The target is a STAS domain-containing protein from Bacteroidota.

Target sequence: MSLRITSCNNYFKLKGIFNKESMNVFKSEFENIFDHFSSLTINIEDIESMDSFGVNALAGLHEQSVSKNRKLSIIGLGCKDLYDHFKSNSAA

Starting minibinder sequence: LSKNSPNTLFLKANPKRKGNIYEFEGLLYFQDKKTGKDEVAGVEVTYDLKTKKATVTVKDEAFKRLSKKDQKYFIKQLKELVREYVKHEQQ

The predicted pose of the binder on its target:
Amino acid sequence: MSLRITSCNNYFKLKGIFNKESMNVFKSEFENIFDHFSSLTINIEDIESMDSFGVNALAGLHEQSVSKNRKLSIIGLGCKDLYDHFKSNSAA
Amino acid sequence: LSKNSPNTLFLKANPKRKGNIYEFEGLLYFQDKKTGKDEVAGVEVTYDLKTKKATVTVKDEAFKRLSKKDQKYFIKQLKELVREYVKHEQQ
């Protein structure tokens, strides 16, 4: 039910509910992650629900990847709000 | 050392499967080096579980304006992502 994160090397899988209460778990795992990896893959297919806090957390990770010239891959981009966010981010 | 060419790859959840073929849809986020603008291209990837071959289609005019070297780089990254997905989700 609460957010759970498992990983193998640079492949991270997120499961459960990704909301405001998840922010400490997410931050603990992904703060400064691009200091340790030049590329990162996040699978969110098993996220049951996500609110605006979850969307903003992933968008923040994307912004870090751009800023630090790192690679970010997200598998499971099926949430309309997340998809629309990333698609509109290049509009200016 | 902030050098250019950031890219982010997005694959849509629940790729279609037709026998041994996975069909992925996604987005490639890349910077057009000529304009300095960020671009988002729609992508399609098919992956054959038997042969382990991937085929990538990028439907975007800005992508076609990239150098052949840059196009190959992004196609390689998409193939690697799909193989990574299959590796972790087939186990």

Every structure and every effect on binding described here comes from computation, with nothing measured at the bench.

What happens if the binder's Tyr29, which rests against target His62, loses its hydroxyl through Y29F? The edit is predicted to impair binding, so the starting sequence remains the working design. The ring leaves His62 for target Phe86 and Ser90, suggesting that in this version of the binder the hydroxyl helps position it.

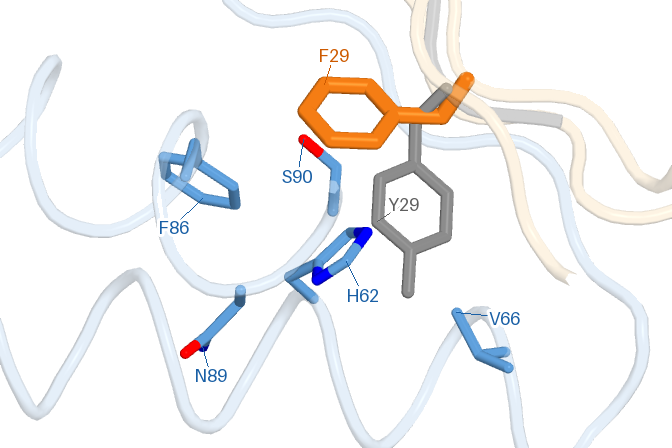
Y29F near target His62, Phe86 and Ser90, with the old side chain in gray, the new one in orange and target residues in blue. Each close-up shows one of several predicted models, with close polar atoms joined by dashes; a bond that most other predictions lack is treated as absent in the text.

How do P6V, L9V and E84K fare together? In the binder, Pro6 touches target Val66, Leu9 pairs its backbone with target Leu72 and Ile74, and Glu84 meets target Tyr11 and hydrogen-bonds to Thr41. Predicted binding is greatly impaired. No reliable complex emerges, so the contacts cannot tell us whether the charge reversal or either valine is responsible.

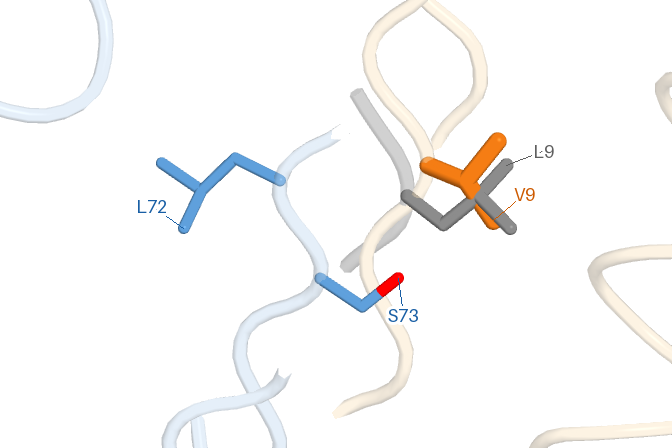
L9V beside target Leu72 and Ser73, with the variant overlaid on the earlier pose.

What about A13Q, V40D and H88L? The binder's loop residue Ala13 lies against target Gly76, its Val40 against target Ser90, and its His88 against target Cys8 and Tyr11. This round is predicted to impair binding severely, leaving the binder without a dependable placement. Crowding in the loop or the new charge could contribute, but neither is tested alone.

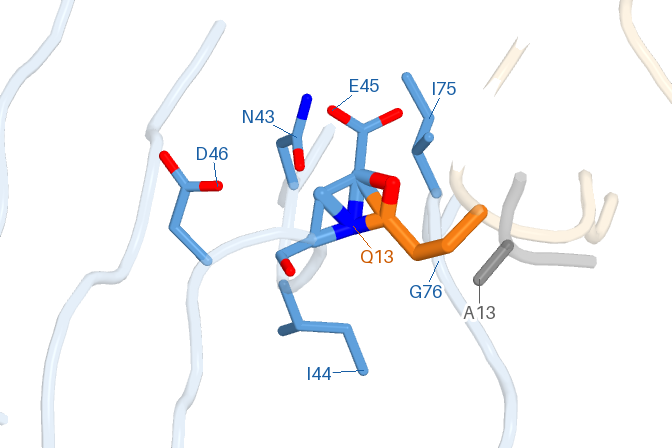
A13Q among target Glu45, Ile75 and Gly76.

What would you expect from N7I, Q77E and V86I? Asn7, on the binder's first strand, and Gln77, on its second helix, both touch target Lys71, the glutamine with a hydrogen bond. Binder Val86 has no lasting target partner. The combination is predicted to improve binding, and all three edits enter the working design.

Ile7 now pairs its backbone with target Arg70 and Leu72, Glu77 forms a salt bridge with target Lys71, and Ile86 stays off the interface. Isoleucine favors strands and glutamate complements lysine, so either or both may explain the gain.

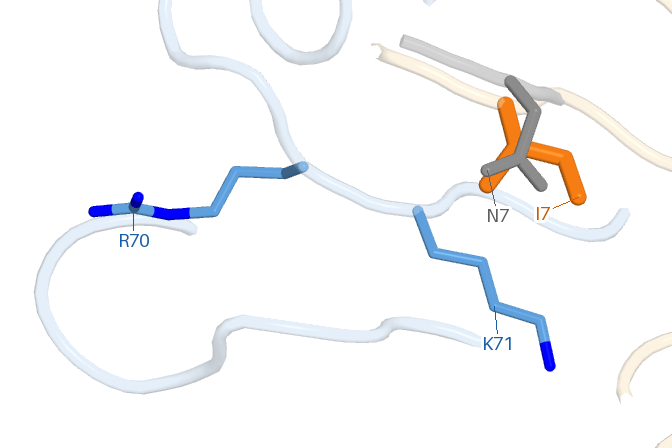
N7I beside target Arg70 and Lys71.

How does the target receive I7K, K12R and E89K? Binder Ile7 makes the backbone bonds just described, and binder Lys12 only grazes target Gly76 and Leu77. Binder Glu89 hydrogen-bonds to target Tyr11 and Asn43 and forms a salt bridge with Lys13, though it lies near the like-charged Glu45.

The prediction is greatly impaired binding. Lys89 gains a salt bridge to target Glu45 but gives up the old network, and Lys7 loses the bond to target Arg70. These losses seem to outweigh Arg12's new contacts with target Gly78 and Tyr83.

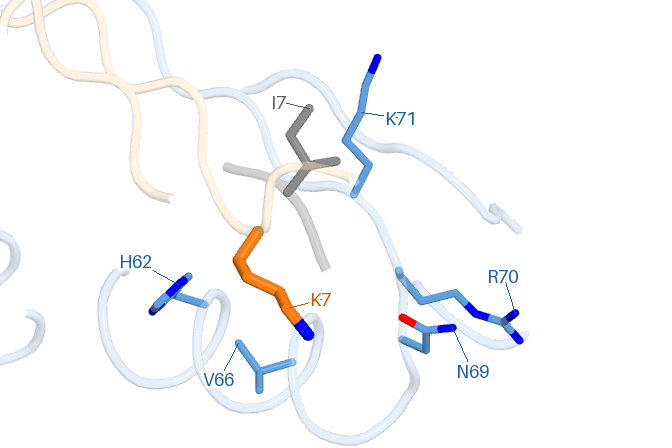
I7K near target Asn69, Arg70 and Lys71.

Does moving a side chain's branch point matter, as in L9I? Binder Leu9 leans on target Ser73 while pairing with Leu72 and Ile74. This single edit is predicted to improve binding and is kept. The pairing persists, the Ser73 contact fades, and binder Glu77 gains a backbone hydrogen bond to target Lys71. Branching next to the backbone may steady the strand.

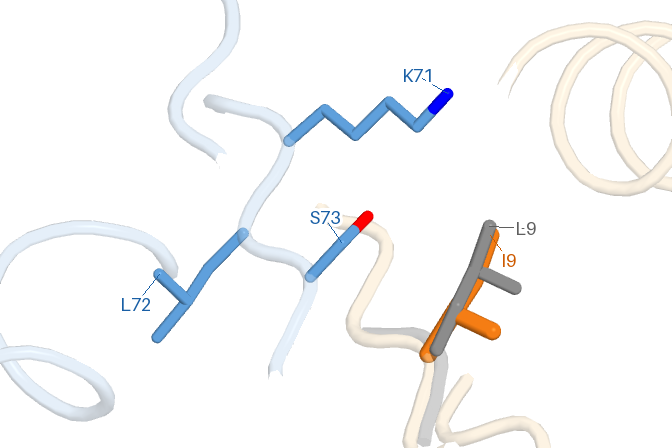
L9I alongside target Lys71, Leu72 and Ser73.

What follows from E77K, L81F and E89D, all on the binder's second helix? Glu77 holds target Lys71, Leu81 covers target Ser73 and Ile75, and Glu89 reaches target Tyr11, Lys13 and Asn43. Binding is predicted to be sharply impaired, and no trustworthy pose results. Lysine facing lysine, a bulky ring and a shortened acid are all plausible causes.

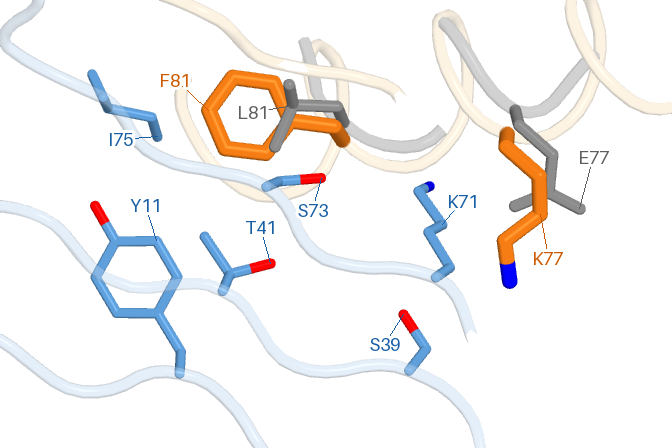
L81F and E77K near target Lys71, Ser73 and Ile75, with the variant overlaid on the earlier pose.

Where do F10L, A13L and E77G take us? Binder Phe10 nestles among target Ile74, Leu77 and Phe86, binder Ala13 touches target Glu45 and Gly76, and binder Glu77 pairs with target Lys71. They greatly impair predicted binding. Leu10 scarcely reaches target Ile74, Leu13 turns to target Tyr83, and glycine cannot make the salt bridge. Losing both nonpolar packing and a charge pair probably accounts for much of the damage.

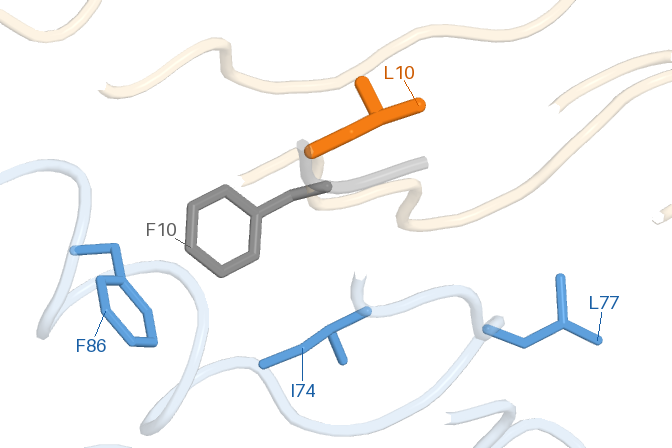
F10L among target Ile74, Leu77 and Phe86.

And I7M, I9V and E89L? The binder's isoleucines pair with the target backbone from Arg70 to Ile74, while its Glu89 bonds to target Tyr11, Lys13 and Asn43. The round is predicted to impair binding. Met7 and Val9 preserve the pairing, but Leu89 finds no stable partner, making the lost polar network the likeliest cause.

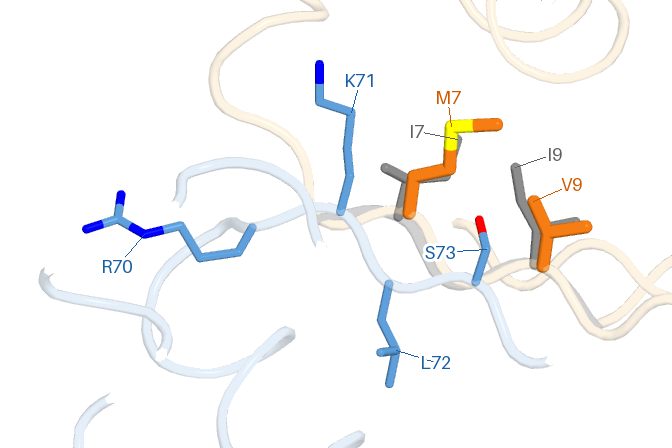
I7M and I9V along target Arg70, Lys71, Leu72 and Ser73.

What do A13S, L81W and H88W do? Binder Ala13 sits by target Glu45 and Gly76, binder Leu81 over target Ser73 and Ile75, and binder His88 by target Cys8 and Tyr11. A large impairment of binding is predicted. Both tryptophans keep those partners, and Trp81 even adds a hydrogen bond to target Ser73. However, Ser13 drifts away and the binder's Glu77 and Glu84 lose some contact, so the large rings may be nudging the helix out of place.

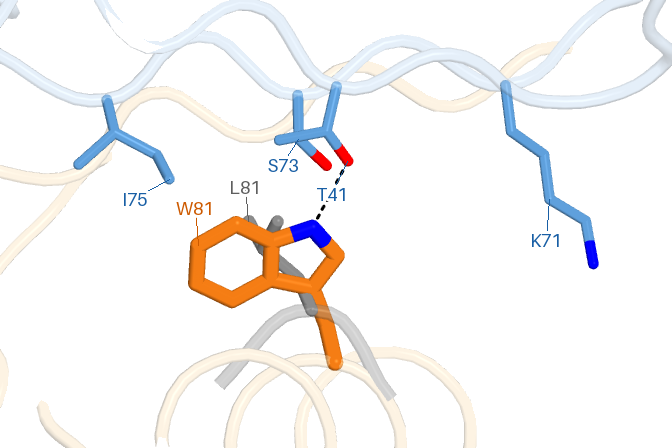
L81W near target Thr41, Lys71, Ser73 and Ile75.

How would you judge I7E, A13S and K37R? Binder Ile7 bonds to target Arg70 and Leu72, binder Ala13 touches target Glu45 and Gly76, and binder Lys37 has no regular contact. Predicted binding is impaired. Little changes at Ser13 or Arg37, but Glu7 loses the Arg70 bond and forms no salt bridge with nearby target Lys71. Strand geometry may count for more than charge here.

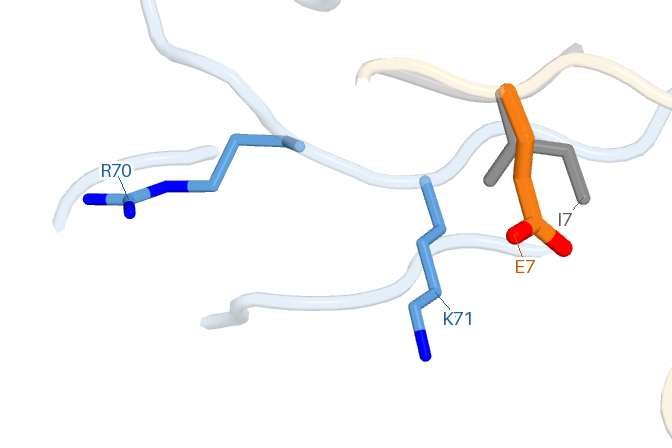
I7E beside target Arg70 and Lys71.

What comes of N14P, V40L and L81V? The backbone of binder Asn14 hydrogen-bonds to target Glu45, binder Val40 touches target Ser90, and binder Leu81 lies on target Ser73 and Ile75. These edits are predicted to improve binding, and the working design takes all three.

Pro14 gives up the hydrogen bond, Leu40 reaches target Tyr83, and Val81 keeps its partners with less bulk. Binder Ile9 also settles against target Ser73. Leucine against an aromatic ring and a closer fit around Ser73 are reasonable explanations, although the credit cannot be divided.

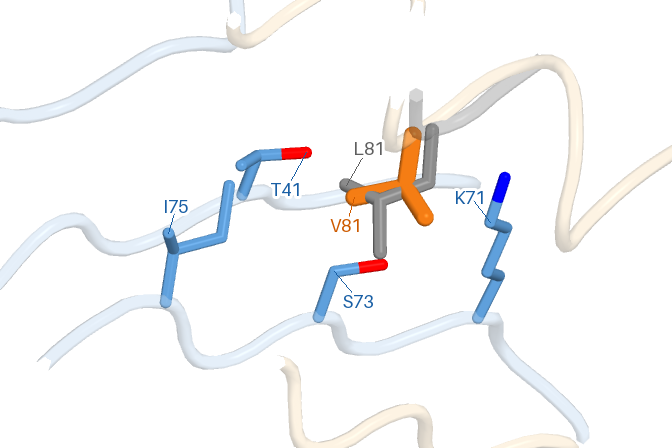
L81V near target Thr41, Lys71, Ser73 and Ile75.

What does Y29F do in the present working design, where binder Tyr29 touches target His62 and Val66? Predicted binding is essentially unchanged, and tyrosine stays. This time phenylalanine keeps the same partners, so the hydroxyl's value appears to depend on the surrounding design.

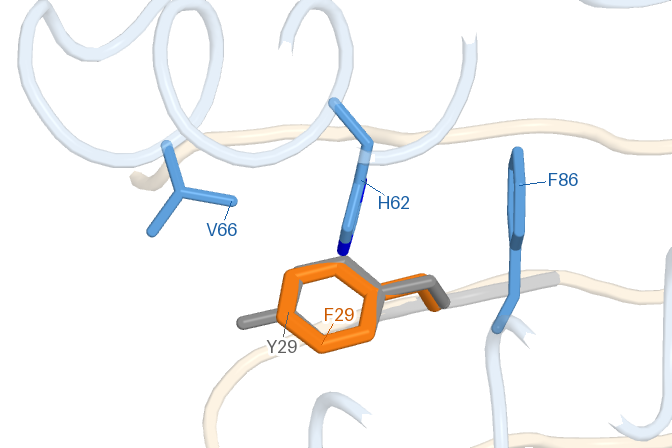
Y29F near target His62, Val66 and Phe86.

Which way do K12A, E77L and E89I move things? Binder Lys12 brushes target Gly76 and Cys79, while the binder's Glu77 and Glu89 form salt bridges with target Lys71 and Lys13, respectively. The edits are predicted to impair binding greatly. Ala12 stays marginal, the new leucine merely touches Lys71, and Ile89 disengages. The probable reason is that nonpolar side chains cannot replace the charge pairs and hydrogen bonds.

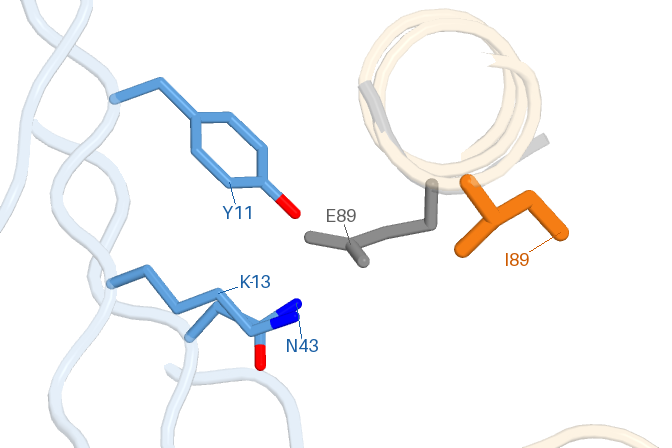
E89I near target Tyr11, Lys13 and Asn43.

What should we make of A13V, L27F and E77H? The original binder residues meet target Glu45, Tyr83 and Lys71, respectively. Modelled binding is severely impaired. Val13 adds contact with target Ile75 and Phe27 with target Leu77, while His77 trades the salt bridge for a hydrogen bond to target Ser73. Binder Ile7 also slips from target Arg70 and Lys71. The extra packing apparently cannot offset this loosening.

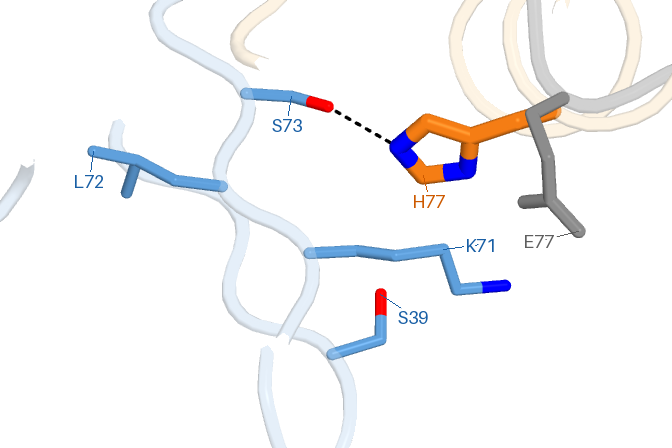
E77H near target Ser39, Lys71 and Ser73.

How about L40K, E77G and E80N? Binder Leu40 rests on target Tyr83, and the binder's Glu77 and Glu80 both form salt bridges with target Lys71. Binding is expected to be greatly impaired. Lys40 shifts to target Lys87 and bonds to its backbone, while neither Gly77 nor Asn80 offers a negative charge. Stripping Lys71 of these acidic partners is probably a major cost.

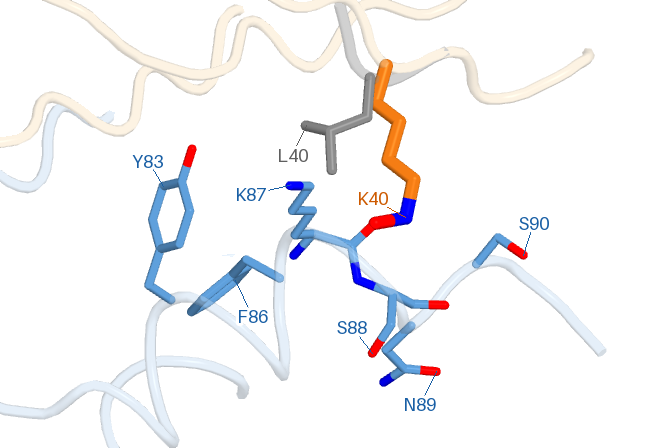
L40K near target Tyr83, Lys87 and Ser90.

What is your guess for I9K, A13H and E80D? Binder Ile9 pairs with the target strand beside Ser73, binder Ala13 touches target Glu45, and binder Glu80 reaches target Lys71. The round is predicted to impair binding heavily, even though Lys9 and His13 add hydrogen bonds to target Ser73 and Glu45, respectively. Asp80 loses the salt bridge, perhaps because it is too short, and the new polar bonds may not repay the cost of shedding water.

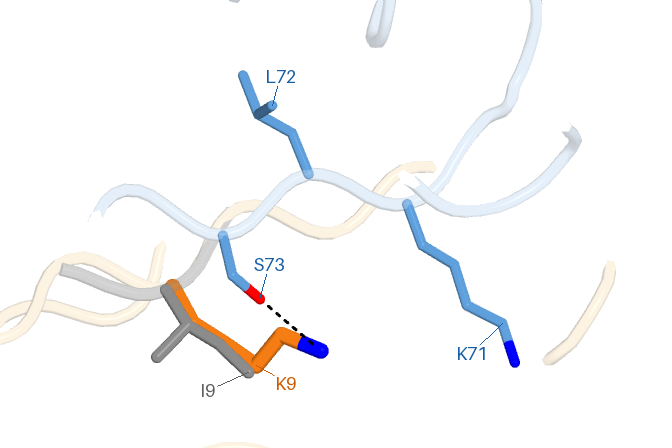
I9K alongside target Lys71, Leu72 and Ser73.

What effect do P6H, L27I and E77Y have? Binder Pro6 touches target Val66 and Asn69, binder Leu27 meets target Tyr83, and binder Glu77 holds target Lys71. They impair predicted binding. Ile27 retains its partner, but His6 loses target Asn69, and Tyr77 exchanges the salt bridge for a hydrogen bond to target Ser73. As with histidine, that looks like a poor trade.

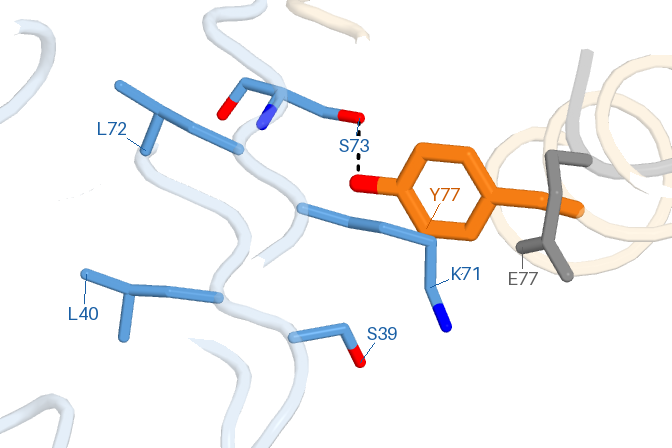
E77Y near target Ser39, Lys71 and Ser73.

How do T8Y, H88L and E89I play out? Binder Thr8 hydrogen-bonds to target His62 and touches Leu72, while the binder's His88 and Glu89 together cover target Cys8, Tyr11, Lys13 and Asn43. Predicted binding is greatly impaired, with no credible complex to inspect. Tyrosine may be too large for the threonine's site, and the helix loses polar groups, but both explanations are conjecture.

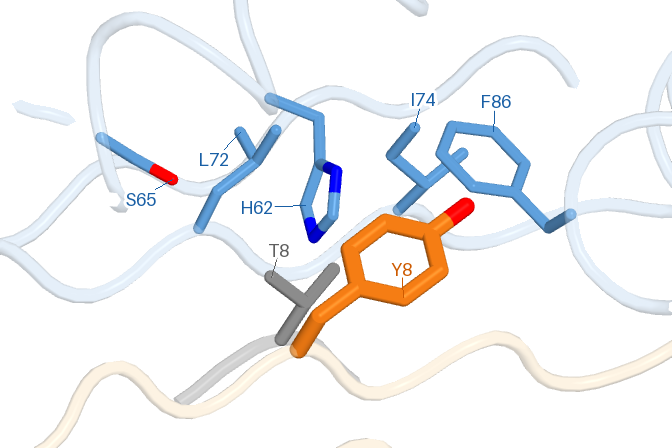
T8Y among target His62, Ser65, Leu72, Ile74 and Phe86.

The best design overall carries N7I, L9I, N14P, V40L, Q77E, L81V and V86I. Together they are predicted to improve binding greatly over the start, with a confidently modelled interface.

Final sequence: LSKNSPITIFLKAPPKRKGNIYEFEGLLYFQDKKTGKDELAGVEVTYDLKTKKATVTVKDEAFKRLSKKDQKYFIKELKEVVREYIKHEQQ

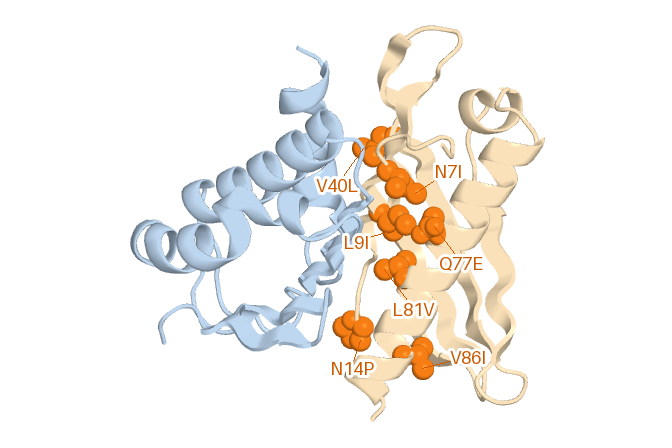
The whole final complex, with the target in pale blue, the binder in pale orange and side chains that differ from the start as orange spheres.

So what does this target want from a binder? The predictions favor a strand, binder positions 7 to 11, that pairs with the target backbone from Arg70 to Gly76. Isoleucine suits positions 7 and 9, although only L9I shows its benefit in isolation. A small polar Thr8 meets target His62, and an aromatic Phe10 reaches target Ile74 and Phe86. Nearby, the binder's Leu27 and Leu40 cover target Tyr83, and a ring at position 29 lies on target His62 and Val66.

On the binder's helix, the predictions favor glutamates at 77 and 80 for target Lys71, a compact nonpolar residue at 81 over target Ser73 and Ile75, and glutamate at 89 for target Tyr11, Lys13 and Asn43. The binder's Glu84, Tyr85 and His88 complete that face.

The predictions disfavor charges at binder positions 7 and 9, large rings at 81, anything bigger than alanine at 13, and removing or shortening the glutamates that face the target's lysines. These cautions all come from combined edits, so each is an inference about its position.